# Notebook: a nanobody on a PaaI family thioesterase

## The starting pose

The target was a PaaI family thioesterase from a Tissierellia bacterium; the sequence used may be a single domain of it. Enzymes of this family typically cleave the thioester bonds of acyl-CoA compounds. The binder was a nanobody, a single antibody domain that reaches its target mainly through three loops, CDR1, CDR2 and CDR3. Residues are numbered sequentially along each chain, not by an antibody scheme.

Target sequence: MDYNKLMDSRNNQKDFTNFLGIKTIKMSEGYAEGELKIKPEYYNSQGILHGGLLFTVADTIGGSAARSYGKQVVTVNANMEYLAAGENVETLYVYAKTLQHGNRISRYQVELYDQTKKLLATGNFTYYSTGREINV

Starting nanobody: QVQLVESGGGLVQPGGSLRLSCAASGSNFTIIATGWYRQAPGEQRESVASMFSSGSQYYADSVKGRFTISRDNAKNTVALQMNSLKPEDTAVYYCHAIIRIRNRIPAYWGQGTQVTVSS

In silico complex, binder last:
Amino acid sequence: MDYNKLMDSRNNQKDFTNFLGIKTIKMSEGYAEGELKIKPEYYNSQGILHGGLLFTVADTIGGSAARSYGKQVVTVNANMEYLAAGENVETLYVYAKTLQHGNRISRYQVELYDQTKKLLATGNFTYYSTGREINV
Amino acid sequence: QVQLVESGGGLVQPGGSLRLSCAASGSNFTIIATGWYRQAPGEQRESVASMFSSGSQYYADSVKGRFTISRDNAKNTVALQMNSLKPEDTAVYYCHAIIRIRNRIPAYWGQGTQVTVSS
């Protein structure tokens, strides 16, 4: 698997995740790392990072870990735990790993940290493999 | 298991310099993120500097421009160069790392090393 080509494809599409600036910066089998530089627009009215933004980041990088096996995937289910308020966040650092890899259903854990290595949120994601290969 | 061991603490005069080092030991691990926290008596532990796998760095405002974090991936070490030290920098300094081991991403702390800035 050419993970550099997968990352280039993931990072250069004109889509929602790239509109937000989410980057997959590392991929290996069943694993991905991501980053997002925080913009003022990402905060809610109370100055805390929007929970939906954190979900989107986790889903994007969890999806990158799932795509590392070479098949297209779609999100079937997700559960997020918001463990600390995202205040004064400059950059999110995101790590996704395989919990279970099946033929059709795969499960991933995603962890989101700020620039001080404070854990802000975790997510558990279930992806369905469509069976279509990812051609890059 | 991974173990983090700090070294390089000590007593130094105001305006002086110290270099802290943190060595990570163990088998079959990768350092994803690492850095330094400090805690002065009666205060909460605070982040000082971080280094991420991308090469991105973070510094607390109180040390920016005076402290420099660096990493040697071949030796699994991280260092903190502390210049222009002030009495307010007196604290126990802790190495902290997020590490990938197989399919887990645990965090580890070192035992701490004392830095004292005093005349």
């Amino acid at each position: 698997m050419d993970y550099n080509k997968l990352m280039d494809s993931r990072n250069n599409q004109k889509d929602f995740t790239n509109f937000l600036g989410i980057k997959t910066i590392k991929m290996s089998e069943g694993y991905a790392e991501g980053e997002l530089k925080i913009k003022p627009e990402y905060y809610n009215s109370q100055g805390i990072l929007h929970g939906g933004l954190l979900f989107t980041v986790a889903d994007t990088i969890g999806g990158s870990a799932a795509r590392s096996y070479g098949k297209q995937v779609v999100t079937v289910n997700a559960n997020m735990e918001y463990l600390a308020a995202g205040e004064n966040v400059e950059t999110l650092y995101v790590y996704a790993k395989t919990l279970q890899h099946g033929n059709r259903i795969s499960r991933y854990q995603v962890e989101l940290y700020d620039q001080t290595k404070k854990l802000l949120a975790t997510g558990n994601f279930t992806y369905y493999s469509t069976g279509r290969e990812i051609n890059v | 298991q991974v173990q983090l061991v700090e070294s390089g603490g000590g007593l130094v005069q105001p305006g002086g310099s110290l270099r802290l080092s943190c060595a990570a030991s163990g088998s079959n691990f990768t350092i994803i993120a690492t850095g330094w926290y400090r805690q002065a008596p009666g205060e909460q532990r605070e982040s000082v500097a971080s280094m991420f796998s991308s090469g991105s760095q973070y510094y607390a405002d109180s040390v920016k421009g005076r402290f420099t974090i660096s990493r040697d991936n071949a030796k699994n070490t991280v260092a903190l160069q502390m210049n222009s030290l002030k009495p307010e920098d007196t604290a126990v300094y802790y190495c902290h790392a997020i590490i990938r081991i197989r399919n887990r991403i645990p965090a580890y702390w070192g035992q701490g090393t004392q830095v004292t800035v005093s005349s």

The structures below, and every gain or loss in binding, are a computer model's forecasts; nobody observed them in an experiment.

In the starting pose the nanobody sat over a patch of target strands (Y31, E33, E35, Y93, Y95, K97, T98, E111, Y113) and the neighboring loop residues E90 and D114 to K118. The patch mixed tyrosine rings with charged side chains.

CDR2 lay across its middle. F52 packed on the target's Y93, Q115 and K117, while Y58 covered E90, Q115 and T116. Around them, S50 hydrogen-bonded to K117 and to the backbone of Q115, S53 to E33, and S54 to E35. S56 rested on Y93.

CDR1 contributed I32, against Y95, and A33, against K117. In CDR3, H96 and I98 packed on K117, with I98 also reaching Y113. R100 packed on Y31 and hydrogen-bonded to S28. N103 used its backbone to hydrogen-bond to K97, and I105 packed on K97. From the framework, Y37 hydrogen-bonded to the backbone of T116, and S47 packed on that same residue.

## The middle of CDR2, over Y93, Q115 and K117

The first design carried F52->T. It exchanged the phenylalanine ring, which lay against Y93, Q115 and K117 of the target, for a small side chain with a hydroxyl. The predicted effect was strongly negative, and the starting design remained the running best. The model gave no dependable placement for T52, so its contacts could not be read. Threonine's small size and lack of a ring probably left much of the phenylalanine's packing unreplaced.

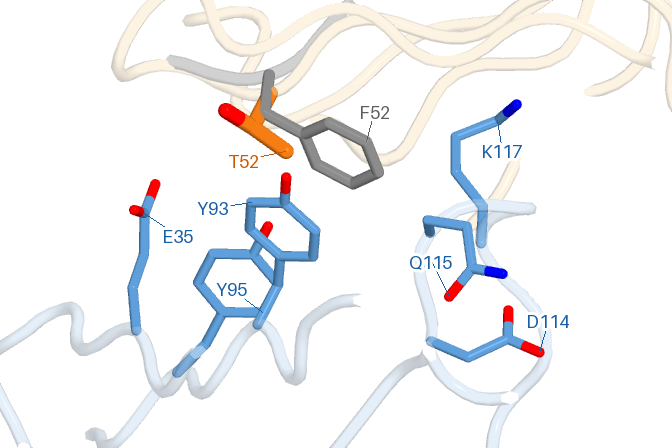
Close-up of F52->T laid onto the earlier design's pose, with the old side chain gray, the new one orange and target residues E35, Y93, Y95, D114, Q115 and K117 blue. Only one of the repeated predictions is pictured each time, with dashes for its possible hydrogen bonds; a bond that most other predictions lack is treated as absent in the text.

Next came F52->L at the same spot. Leucine kept the hydrophobic character but gave up the flat aromatic ring. Computed binding went down by a large margin, and the mutation was not carried forward. Again the bound arrangement was too uncertain to assign contacts. Since leucine is also greasy, hydrophobicity alone was apparently not enough here; the missing ring is a plausible reason.

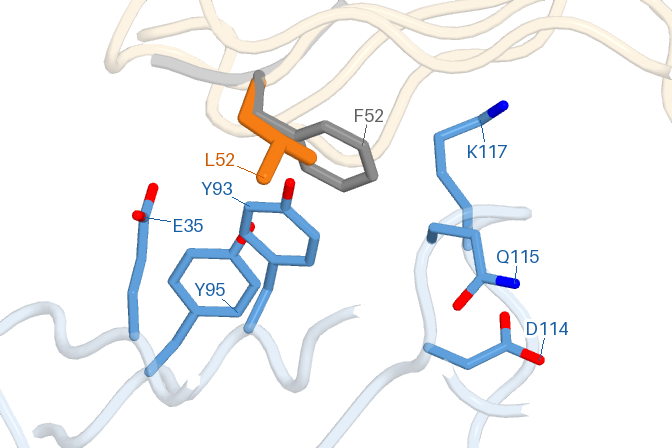
Close-up of F52->L laid onto the earlier design's pose, with target residues E35, Y93, Y95, D114, Q115 and K117.

## CDR3, near Y31 and K97

Attention moved to the CDR3 residue R100, which packed on the target's Y31 and hydrogen-bonded to S28. The mutation R100->Y replaced its long, positively charged side chain with an aromatic one. The modelled interaction got plainly stronger, and Y100 entered the running best. Y100 still packed on Y31, though the bond to S28 was gone. Nearby, the side chain of N103 gained a hydrogen bond to the backbone of T98. A tyrosine ring is well suited to packing against another tyrosine, which may explain part of the gain.

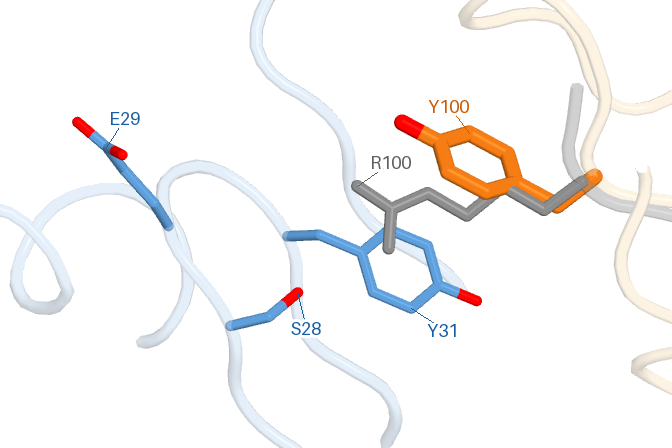
Close-up of R100->Y, with target residues S28, E29 and Y31.

N103 now held the target in two ways: its backbone hydrogen-bonded to K97, and its side chain to the backbone of T98. The design with N103->G removed that side chain. Its predicted effect was negative, clearly though not drastically, so N103 stayed. G103 kept the backbone bond to K97 and lost the one to T98. The lost side-chain bond is the likeliest reason, as glycine has nothing to replace it with.

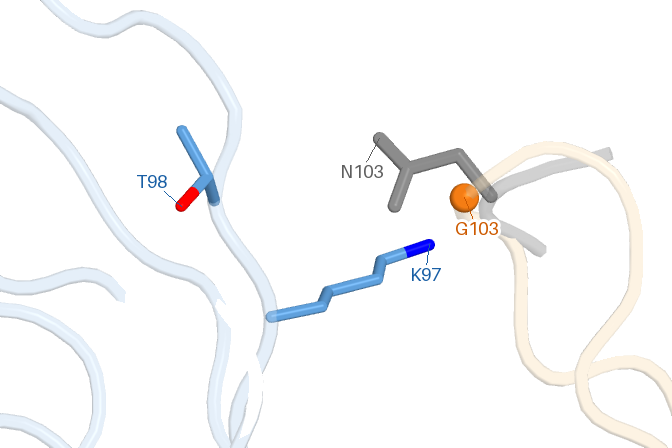
Close-up of N103->G, with target residues K97 and T98.

## CDR1, near Y95 and K117

In CDR1, I32 packed its hydrophobic side chain on the target's Y95. I32->E put a negative charge there, with K26 and E33 of the target both within reach. Computed binding dropped sharply, and I32 was retained. E32 did form a salt bridge with K26 and still packed on Y95, but it also sat close to E33, which carries the same charge. That repulsion probably outweighed the new salt bridge.

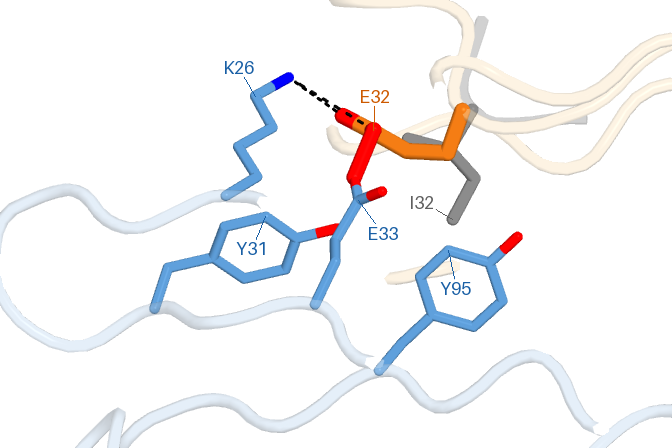
Close-up of I32->E, with target residues K26, Y31, E33 and Y95.

Two positions along, T34 lay at the margin of the interface, with only a slight touch on K117. The mutation T34->E offered a negative charge to that positive lysine. Predicted binding was essentially unchanged, and the running best kept T34. E34 had the same marginal contact as before. The opposite charges seem to have been too loosely engaged to matter.

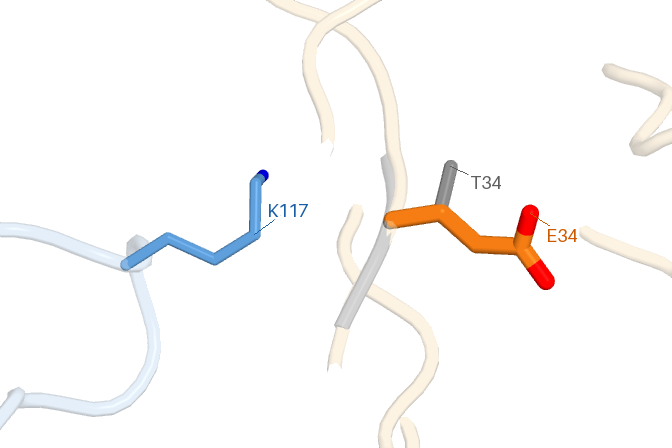
Close-up of T34->E, with target residue K117.

## CDR2 and CDR3, around K117

F52->L was then modelled again, this time in the running best with Y100. F52 still packed on Y93, Q115 and K117, so the exchange was once more ring for branched chain. The outcome matched the earlier one: a large predicted loss, with F52 kept. No trustworthy position emerged for L52. The improved CDR3 did not make up for the change, which fits the view that leucine is a poor stand-in for the ring.

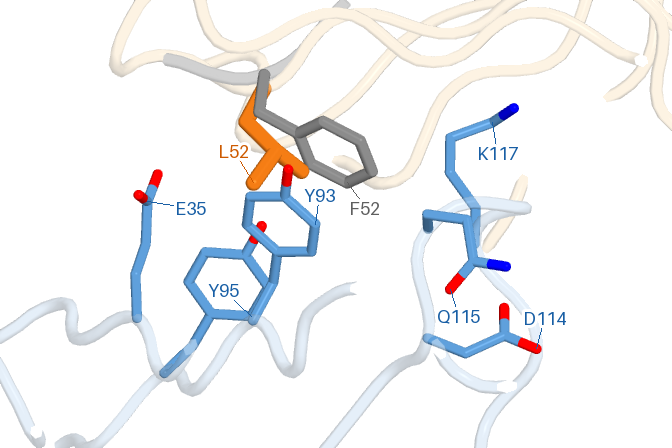
Close-up of F52->L laid onto the earlier design's pose, with target residues E35, Y93, Y95, D114, Q115 and K117.

H96, in CDR3, packed on the target's K117. H96->F retained an aromatic ring but removed the histidine's polar nitrogens. The modelled interaction became much weaker, and the mutation was dropped. F96 still packed on K117, yet its surroundings shifted: A33 and I98 lost their contacts with that lysine, while Y37 packed on it and S47 and the backbone of A49 hydrogen-bonded to it. The loss of polarity may have mattered, since the ring itself was preserved.

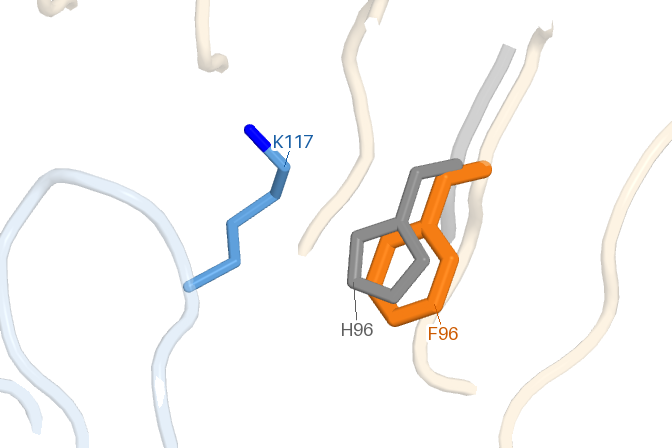
Close-up of H96->F, with target residue K117.

Back at F52, over Y93, Q115 and K117, the next design tested F52->H, a smaller and more polar aromatic ring. The predicted effect was strongly negative; the phenylalanine stayed in the running best. H52 had no clearly resolved place in the model, so there were no contacts to compare. Having a ring was evidently not sufficient by itself, and histidine's greater polarity may have suited this packing position poorly.

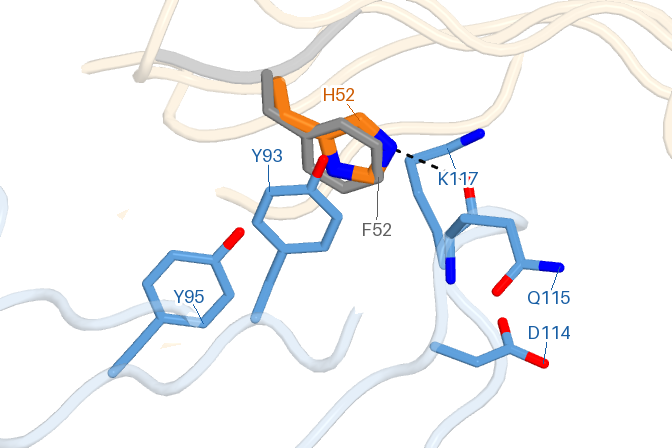
Close-up of F52->H, with target residues Y93, Y95, D114, Q115 and K117.

Further along CDR2, Y58 spread over the target's E90, Q115 and T116. Y58->N substituted a short polar side chain for the large aromatic one. Computed binding fell a long way, and Y58 was kept. N58 packed only on Q115, with the contacts to E90 and T116 gone. Asparagine is probably too small to cover the same stretch of loop.

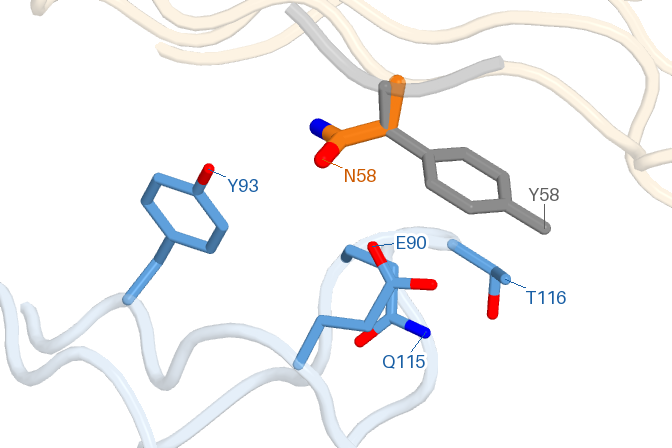
Close-up of Y58->N, with target residues E90, Y93, Q115 and T116.

F52->W went the other way in size, placing a larger aromatic group where F52 had packed on Y93, Q115 and K117. Predicted binding was worse, by a plain margin rather than a large one, and F52 remained. W52 kept all three contacts, added packing on Y95 and Y113, and hydrogen-bonded to the backbone of Q115. The longer list of contacts does not explain the loss; a cost of fitting the extra bulk is one possibility.

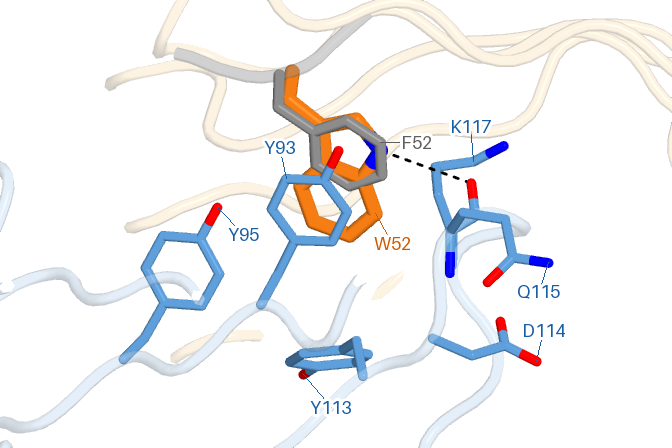
Close-up of F52->W, with target residues Y93, Y95, Y113, D114, Q115 and K117.

## CDR3, from E111 to K117

I105, near the end of CDR3, packed on K97 and E111 of the target in the running best. I105->L moved a branch of the side chain while preserving its hydrophobic nature and approximate size. The predictions showed no meaningful difference, so I105 was left in place. L105 packed on E111 but no longer on K97. The similarity of the two side chains probably accounts for the flat result.

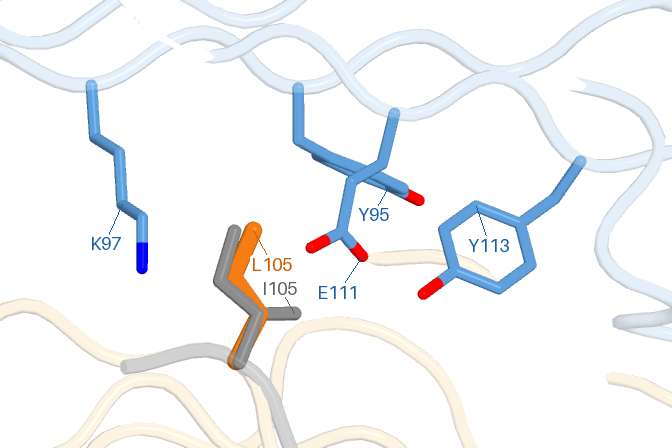
Close-up of I105->L, with target residues Y95, K97, E111 and Y113.

With H96->L, the histidine that packed on K117 gave way to a hydrophobic side chain without a ring. The modelled interaction weakened greatly, and H96 was kept. L96 still packed on K117, which also picked up packing from Y37 and hydrogen bonds from S47 and the backbone of A49, while I98 lost its contact there. As with phenylalanine, the histidine's polarity was missing, a possible common cause.

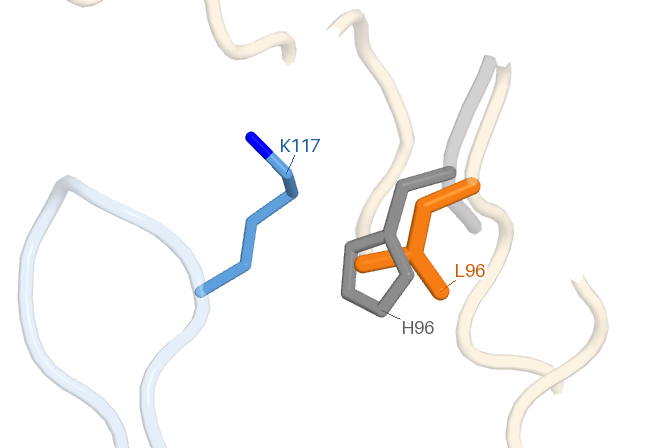
Close-up of H96->L, with target residue K117.

I105->K introduced a positive charge where I105 had packed on K97 and E111, one target residue of each charge. The predicted effect was strongly negative, and the isoleucine stayed. K105 settled into no stable contact with the target. N103 lost both of its hydrogen bonds, to K97 and to the backbone of T98, while Y100 packed on Y95 and E111 and hydrogen-bonded to E111. Repulsion from K97 is a likely contributor.

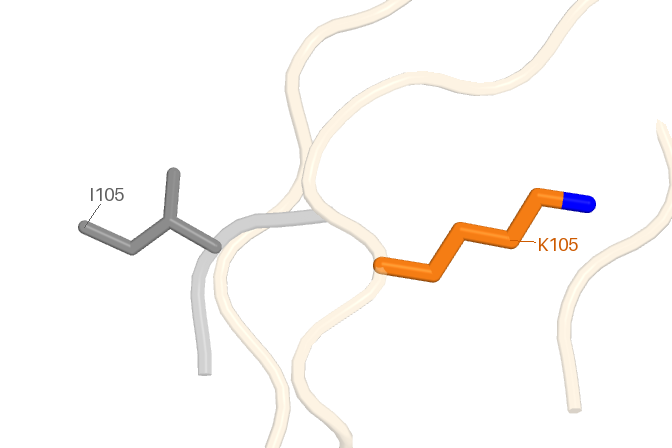
Close-up of I105->K, with the old binder laid onto the new pose and no target residue close enough to be drawn.

## CDR2 and CDR1, across the tyrosines

F52->Y added just a hydroxyl to the ring that packed on Y93, Q115 and K117. Computed binding nevertheless went down by a large margin, leaving F52 in the running best. Y52 kept those three contacts, also packed on Y95, and hydrogen-bonded to the backbone of D114. On contacts alone this looks like an improvement, so they do not explain the loss. The added polar group may have carried a cost they do not show.

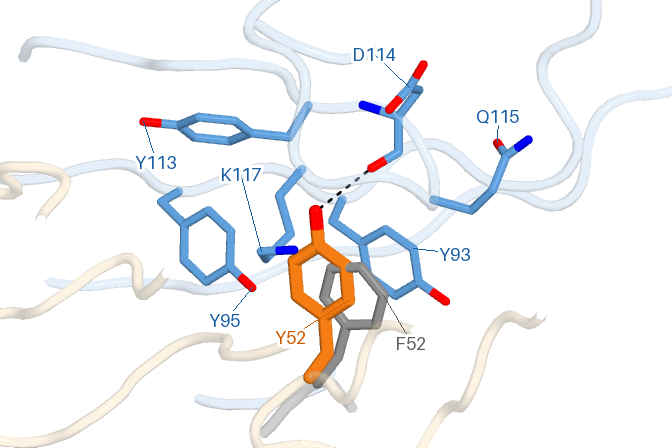
Close-up of F52->Y, with target residues Y93, Y95, Y113, D114, Q115 and K117.

In CDR1, I32->L exchanged one hydrophobic side chain for another of the same size at the position packing on the target's Y95. The predicted effect was positive, and plainly so; L32 joined Y100 in the running best. L32 packed on Y95 just as I32 had. The contacts therefore give no reason for the gain, though leucine's different branching may have fitted slightly better.

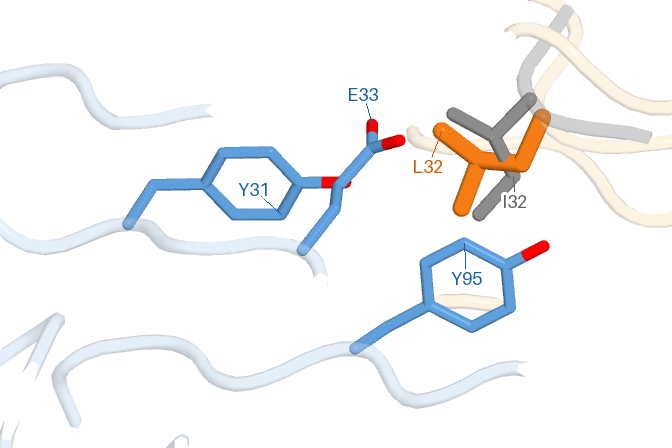
Close-up of I32->L, with target residues Y31, E33 and Y95.

L32->Y then tested a large aromatic side chain at the same place, against Y95. The modelled interaction became far weaker, and L32 was retained. Y32 packed on both Y31 and Y95, and its backbone hydrogen-bonded to Y95. Elsewhere, Y100 lost its packing on Y31, and N103 lost its side-chain bond to the backbone of T98. The bulkier residue probably disturbed these CDR3 contacts.

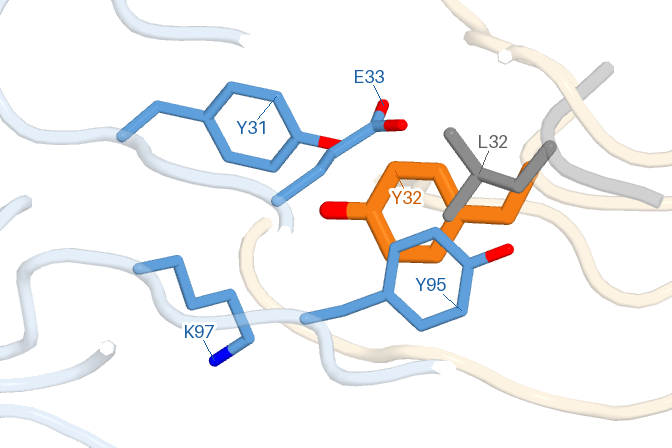
Close-up of L32->Y, with target residues Y31, E33, Y95 and K97.

The last design returned to T34, at the edge near K117, with T34->N, a neutral polar replacement. Predicted binding held level, and T34 stayed. N34 made the same faint contact with K117 as the threonine. With so little touching the target, a change of side chain had little to act on.

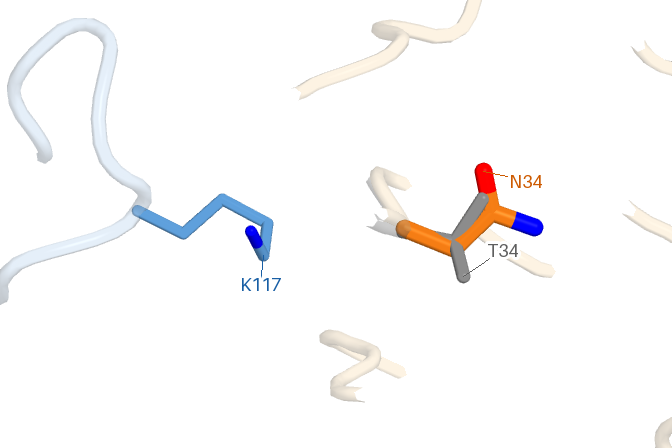
Close-up of T34->N, with target residue K117.

The overall best was therefore the starting nanobody with two mutations, R100->Y and I32->L. Its predicted binding was far better than the starting design's, and the model was confident of its interface.

Final nanobody: QVQLVESGGGLVQPGGSLRLSCAASGSNFTILATGWYRQAPGEQRESVASMFSSGSQYYADSVKGRFTISRDNAKNTVALQMNSLKPEDTAVYYCHAIIYIRNRIPAYWGQGTQVTVSS

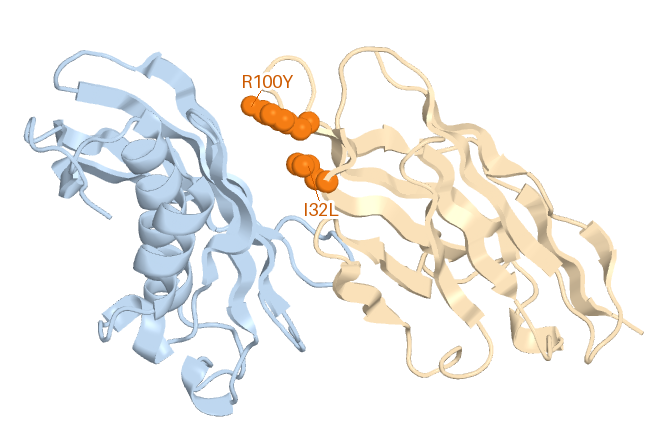
The whole final complex, with the target pale blue, the binder pale orange and the side chains that differ from the start shown as orange spheres.

## What this target wants from a binder

The predictions favor a phenylalanine at position 52, over the target's Y93, Q115 and K117. Threonine, leucine, histidine and tyrosine all cost a great deal there, and tryptophan cost less but still lost. The site seems to want an aromatic ring that is neither polar nor oversized. Tyrosine and tryptophan also show that a longer list of contacts need not mean stronger predicted binding.

Position 58 favors a broad side chain such as tyrosine, able to span E90, Q115 and T116; the one smaller replacement tried did badly. At position 96, beside K117, histidine was much preferred to phenylalanine or leucine. Polarity may be the reason, but no other polar residue was tested.

Against Y95, position 32 favors a compact hydrophobic side chain, leucine over isoleucine. Glutamate there met E33, and tyrosine came with lost CDR3 contacts; both are best avoided. Tyrosine does suit position 100, facing Y31, better than arginine. N103 is worth keeping for its side-chain bond to the backbone of T98, which appeared along with Y100, so the two effects cannot be fully separated.

Position 105, by K97 and E111, accepts isoleucine or leucine, but not a lysine. Position 34 barely takes part, and neither charge nor polarity changed the prediction there, so it offers freedom rather than leverage. Overall, the predictions favor fitted hydrophobic and aromatic packing on the tyrosines and K117, with a few well-placed polar groups, and they disfavor charges set beside like charges.